# A minibinder against the helix and loop face of a UPF0102 protein

A tyrosine sits in a proline-containing loop of the bacterial UPF0102 protein F9K43_27015, offering a binder both an aromatic ring and hydrogen-bonding groups. The loop, a neighbouring helix and a strand formed the target site for an 89-residue minibinder. Every structure and binding outcome here was computed, with nothing measured experimentally.

Target sequence: MTKARLEAGRIGEEAACRHLERTGLRIIARNCRTRFGELDAIAIDRETLVFVEVKTTRLGAAAGPVLPAHAVGRRKQMQVRRLARAWLAENLPPRYASIRFDVIGVSLDGSRPVAIEHIPGAF

Starting binder: MSKKEENKEYDKELKKIYKKTKSKIVKKAMKKAFKQAEKNGGSFLDQISPDQLINLVQAIIDVFLLGDPEEKELVKILEKLKKKLEKLQ

The binder's helix 3 ran along the loop around that tyrosine, Tyr96, and reached the target's helix and strand. Binder helix 2 met target Arg85 and Glu90. Each trial edited the best design so far, called the working design, and was compared with it.

## The helix-strand junction and the loop prolines

In trial 1, my read on L66A was a large predicted loss in affinity. Binder Leu66, on helix 3, had nestled against Arg81, Ala84 and Arg85 of the target's helix and Ile99 and Phe101 of its strand. With alanine, the binder could not be placed reliably. A methyl group was probably too short to bridge these surfaces, and leucine stayed.

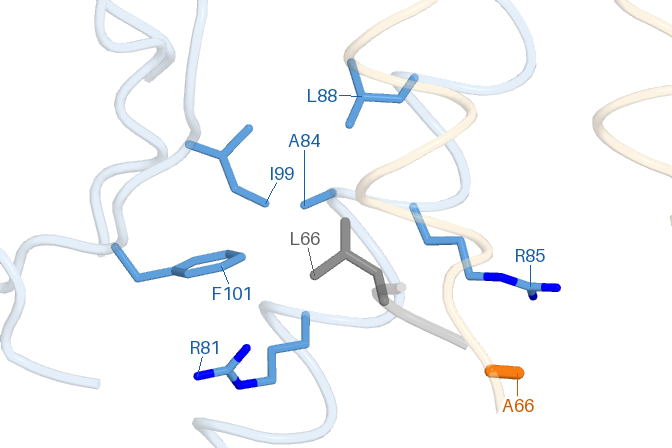
L66A laid onto the earlier pose, with the old side chain gray, the new one orange, and target residues including Arg85, Ile99 and Phe101 blue. In every panel, a dashed line is a polar contact in that particular model; the discussion ignores those that don't recur across predictions.

The N55S variant of trial 2 was expected to bind more strongly than the working design. On binder helix 3, Asn55 had touched target Leu92 and Arg95 and hydrogen-bonded to the backbone of Pro93, Pro94 and Tyr96. Serine kept only the bonds to the prolines. The contacts alone did not explain the gain, though a shorter polar side chain may have fitted the loop more comfortably. N55S was carried forward.

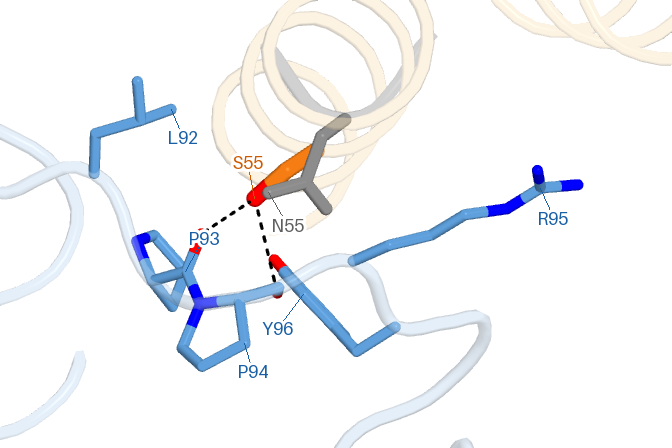
N55S beside the target loop from Leu92 to Tyr96.

## Binder helices 2 and 3

With K28R, A29L, A59G and D68S introduced in trial 3, the computed verdict was impaired binding. On binder helix 2, Arg28 escaped the lysine's proximity to the similarly charged target Arg35, while Leu29 only grazed target Ala89, where alanine had packed. Binder Gly59 kept its backbone bond to target Tyr96, but loop residue 68 lost its salt bridge to target Arg85. A looser hold on the target helix was a plausible cause, and the set was dropped.

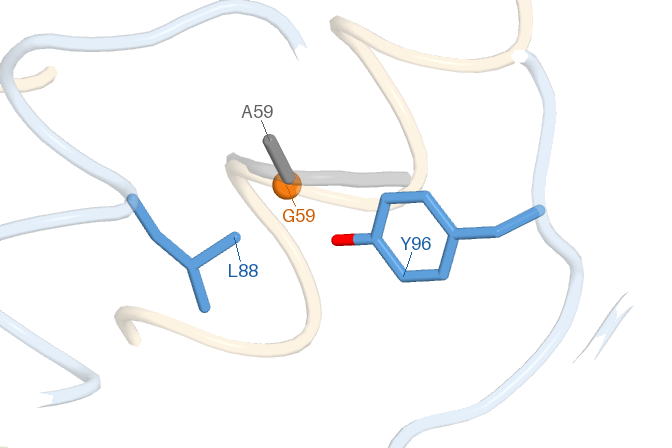
A59G near target Leu88 and Tyr96.

Introducing Q52E and D62V in trial 4 sharply decreased predicted affinity. On binder helix 3, Gln52 had rested on target Leu92, while Asp62 had hydrogen-bonded to target Tyr96 and touched Ile99. The variant gave no trustworthy pose, so the effects of adding one charge and removing another could not be separated. Neither edit was kept.

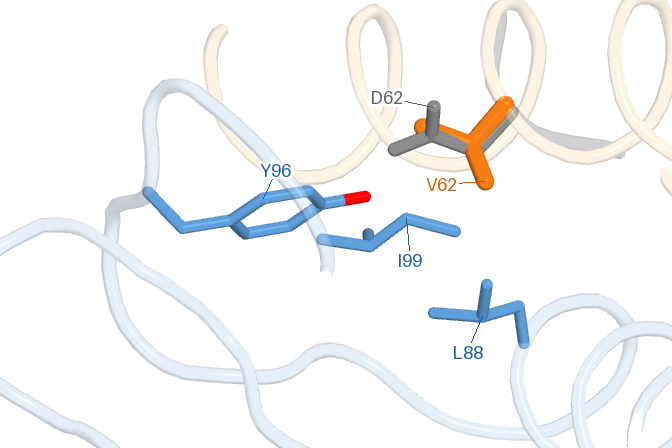
D62V with target Leu88, Tyr96 and Ile99.

When introduced in trial 5, I25L and V63I improved modelled binding. Binder Leu25 still lay against target Arg85 and Ala89. Binder Ile63 kept the backbone bond to Arg85 and the packing on target Leu88 and Ala89, though not on Arg85. Binder Lys32 also gained a bond to the backbone of target Glu90. The reshaped hydrophobic pair perhaps matched the target helix better, and both edits were adopted.

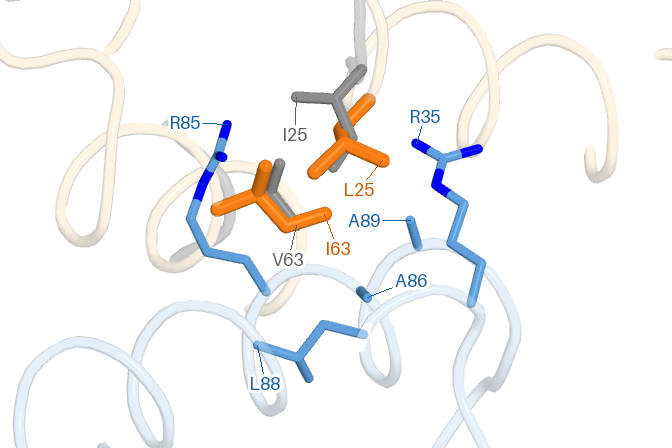
V63I and I25L with target residues including Arg85, Leu88 and Ala89.

## The target loop around Arg95

For I54V in trial 6, my read was no real difference in predicted affinity. Either side chain on binder helix 3 leaned on target Arg95, suggesting that isoleucine's extra carbon added little. A new hydrogen bond from the binder's terminal Gln89 to Arg95 brought no evident benefit, and Ile54 stayed.

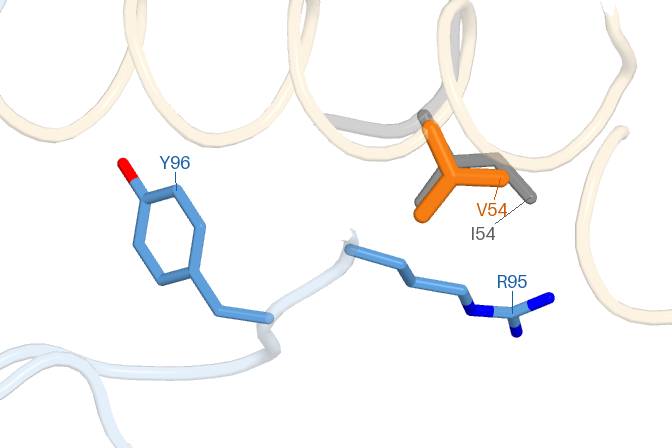
I54V beside target Arg95 and Tyr96.

The S55N variant of trial 7 was predicted to bind more weakly than the working design. Binder Asn55 regained contact with target Leu92 and Arg95 but lacked serine's bond to the Pro94 backbone. Binder Asp51 and Leu66 also lost packing on target Arg95 and Arg81, respectively. As in trial 2, the smaller residue seemed to seat the helix better, so serine remained.

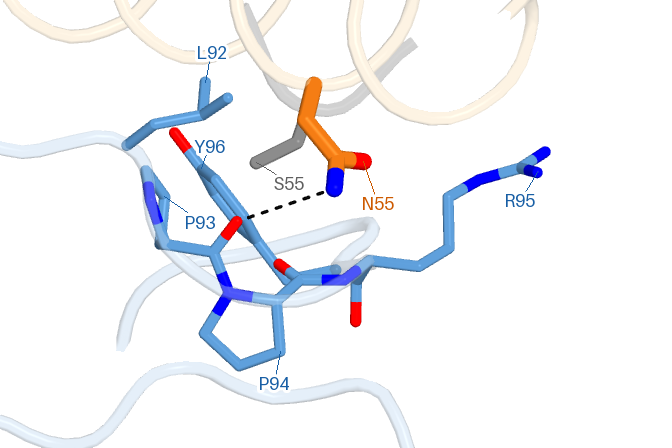
S55N against target Leu92, Pro93, Pro94, Arg95 and Tyr96.

With K3E, S55N, A59S and K82L in trial 8, the modelled verdict was impairment. Binder position 3, on helix 1, had no lasting target contact either way, and position 82, on helix 4, lost only a faint touch on target Ala97. Binder Ser59 preserved the backbone bond to target Tyr96, and Asn55 recovered all its original contacts. Trial 7 made that asparagine the likeliest cause despite its extra hydrogen bonds. The edits were discarded.

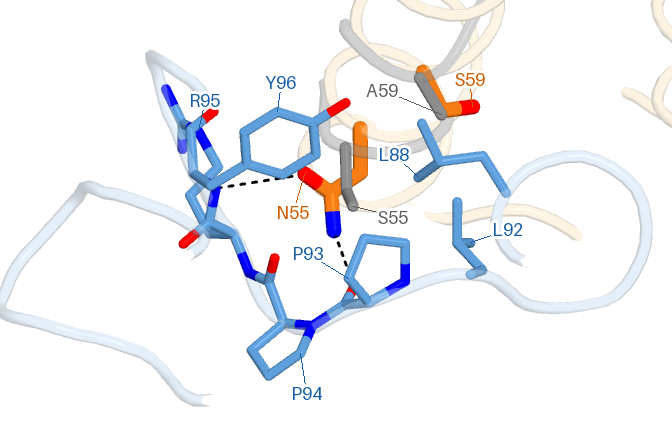
S55N and A59S with target Leu88 and the loop from Leu92 to Tyr96.

## The target helix and neighbouring Tyr96

Introducing K32G, I54V, Q58H and L66F in trial 9 greatly decreased computed affinity. No dependable pose emerged. Glycine removed the binder lysine that had paired with target Glu90, histidine replaced a glutamine lying on target Tyr96 and Ala97, and phenylalanine put a rigid ring at the helix-strand junction. I54V had been neutral alone, but blame could not be divided further. None was retained.

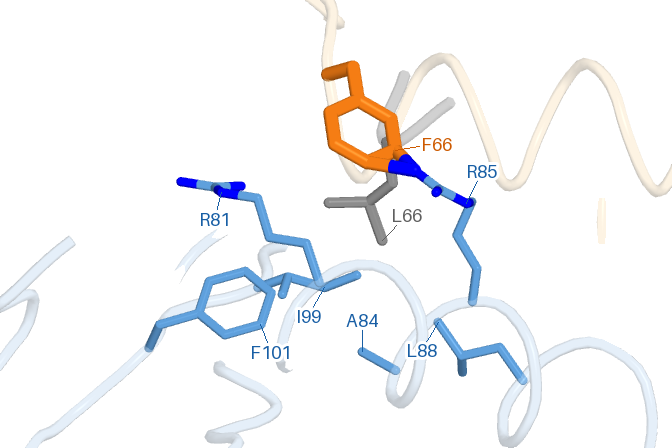
L66F among target residues including Arg81, Arg85, Ile99 and Phe101.

When introduced in trial 10, L25Q, K32Y, D51W and L66W severely impaired predicted binding. The edits made a hydrophobic contact residue polar, removed the binder charges paired with target Glu90 and Arg95, and enlarged position 66. Tryptophan may have been too bulky there, but the binder's placement was too uncertain to tell. The working design stood.

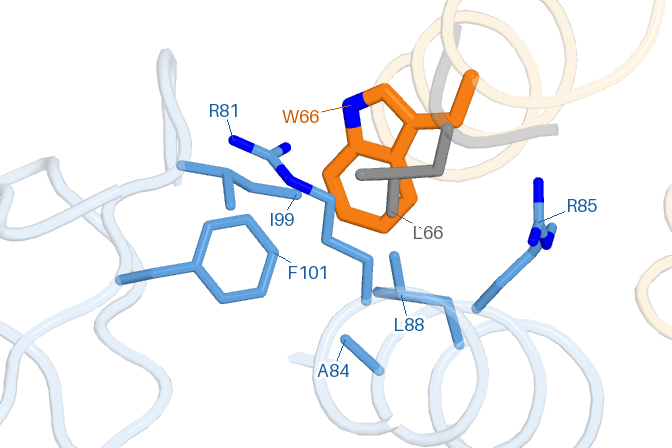
L66W among target residues including Ala84, Leu88, Ile99 and Phe101.

My read on A59S, alone in trial 11, was essentially unchanged predicted affinity. Binder Ser59, midway along helix 3, kept the backbone bond to target Tyr96 and added some packing against it. There appeared to be room for a hydroxyl but little reward in this setting, so alanine stayed.

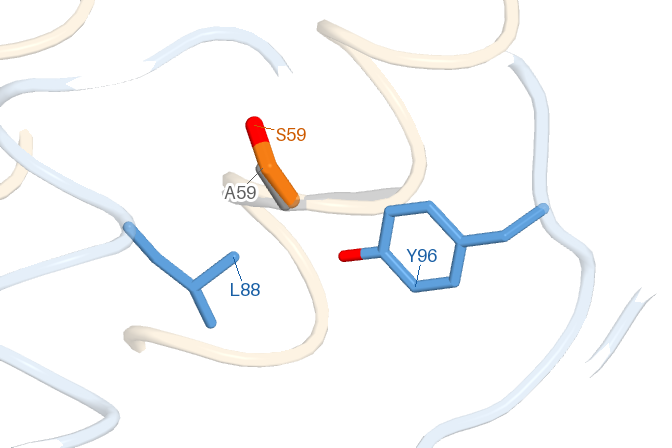
A59S beside target Leu88 and Tyr96.

The variant with S23Q, L25G, K28G and G67W in trial 12 was expected to bind far more weakly. Binder Gly25 traded packing on target Arg85 and Ala89 for a backbone bond to Ala89, and the salt bridges from binder positions 28 and 32 to target Glu90 vanished. In the binder's loops, Gln23 only brushed Ala89, while Trp67 settled on Arg85. The glycines may have both stripped contacts and loosened helix 2. The set was rejected.

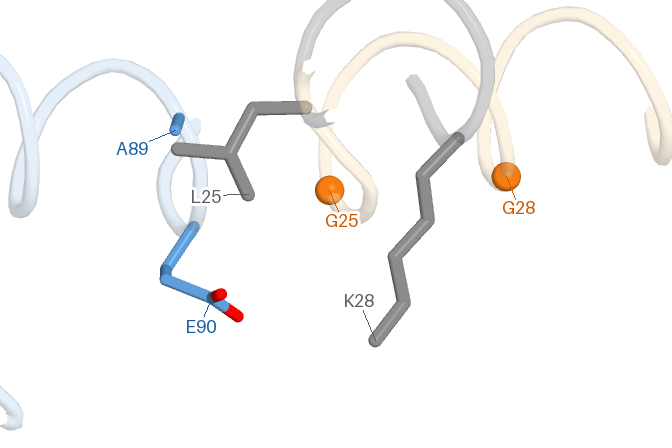
L25G and K28G near target Ala89 and Glu90, with the old binder laid onto the new pose.

With A29F, K32E, A59L and I63D in trial 13, the computed verdict was severe impairment. The pose shifted, leaving binder Phe29 and Glu32 without steady partners. Binder Leu59 touched target Leu88, Pro93 and Tyr96, while binder Asp63 gained a salt bridge to target Arg85 but gave up packing on Leu88 and Ala89. The new contacts apparently could not offset lost hydrophobic cover and a charge reversal beside target Glu90. Nothing was carried forward.

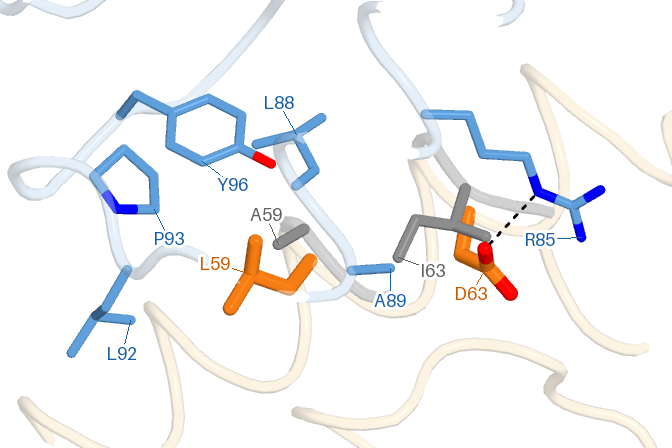
A59L and I63D with target residues including Arg85, Leu88, Ala89 and Tyr96.

## Target Leu88 and its flanks

Introducing E13I, K32R, A59S and D62V in trial 14 increased predicted affinity. Binder Val62 gave up aspartate's hydrogen bond to target Tyr96 and packed against Leu88 as well as Ile99. Binder Ser59 touched Leu88 and added its own bond to Tyr96. Binder Arg32 rested on target Glu90 without lysine's polar bonds, and Ile13, on helix 1, made no steady contact.

Serine may have taken over the polar role while valine covered a hydrophobic patch. That would fit A59S being neutral alone and D62V faring badly without it, although trial 4 also included Q52E and used an earlier design. No edit could be credited individually, and all four were adopted.

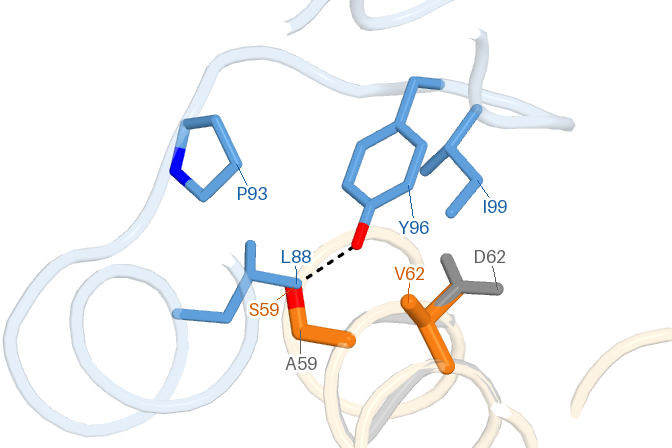
D62V and A59S with target Leu88, Pro93, Tyr96 and Ile99.

When introduced in trial 15, D68E had no appreciable effect on modelled binding. Either acid in this binder loop formed a salt bridge with target Arg85, so flexibility probably absorbed the extra length. Asp68 stayed.

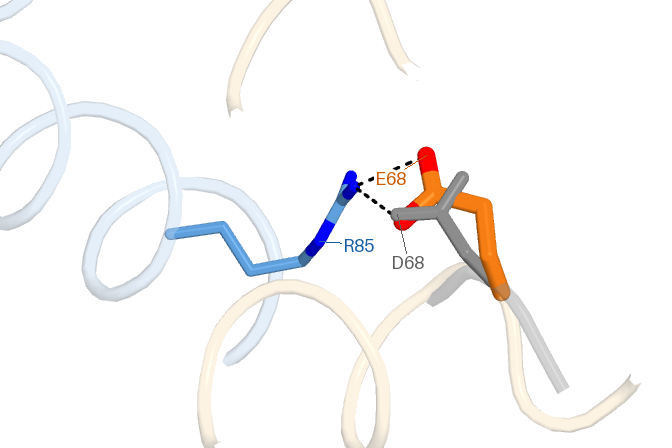
D68E beside target Arg85.

In trial 16, my read on L56E with S59A was a large predicted loss in affinity. Binder Glu56, on helix 3, pressed a charged side chain against target Leu92, which leucine had only skimmed. Binder Ala59 lost serine's contact with target Leu88 and its extra bond to Tyr96, and binder Ser55 let go of target Pro93. Either the acid's nonpolar surroundings or the missing hydroxyl could have contributed. Both edits were dropped.

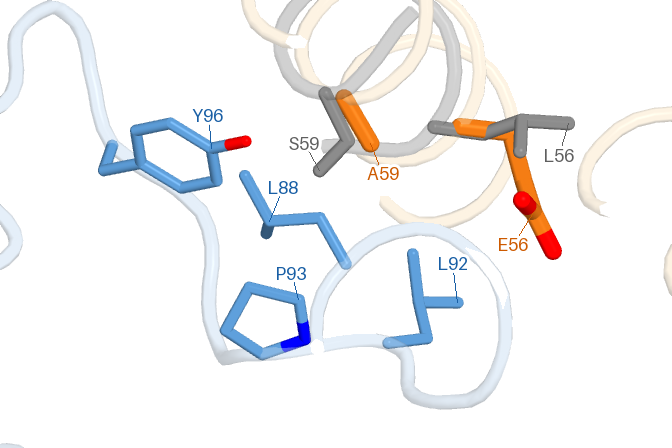
S59A and L56E with target Leu88, Leu92, Pro93 and Tyr96.

## The whole interface

The best design overall came from trial 14 and carried E13I, I25L, K32R, N55S, A59S, D62V and V63I. It was predicted to bind far better than the starting binder, with a confidently modelled interface.

Final binder: MSKKEENKEYDKILKKIYKKTKSKLVKKAMKRAFKQAEKNGGSFLDQISPDQLISLVQSIIVIFLLGDPEEKELVKILEKLKKKLEKLQ

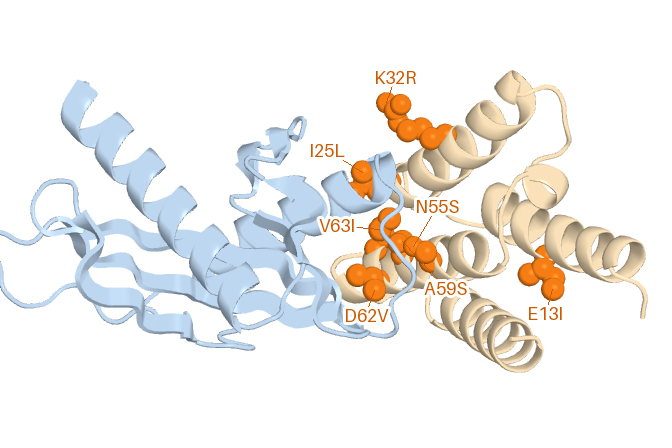
The final complex, with the target pale blue, the binder pale orange, and side chains that differ from the start as orange spheres.

The predictions favored an aliphatic binder surface against the target's helix and strand: Leu66 at the junction, supported by Val62, Ile63 and Leu25. Along the target loop they favored small polar side chains, with serine over asparagine at binder position 55 and, more tentatively, Ser59 paired with Val62. At the rim, the best design kept binder Lys28, Asp51 and Asp68 opposite target Glu90, Arg95 and Arg85, respectively. Glutamate served equally well at binder position 68, as did valine at 54.

The clearest things to avoid in the binder, each tested alone, were alanine at 66 and asparagine at 55. With less certainty, because the edits came in groups, the predictions also disfavored aromatic rings at 66, glycines or a bulky residue 29 in helix 2, and acids at 52, 56 or 63, which faced the target's leucines.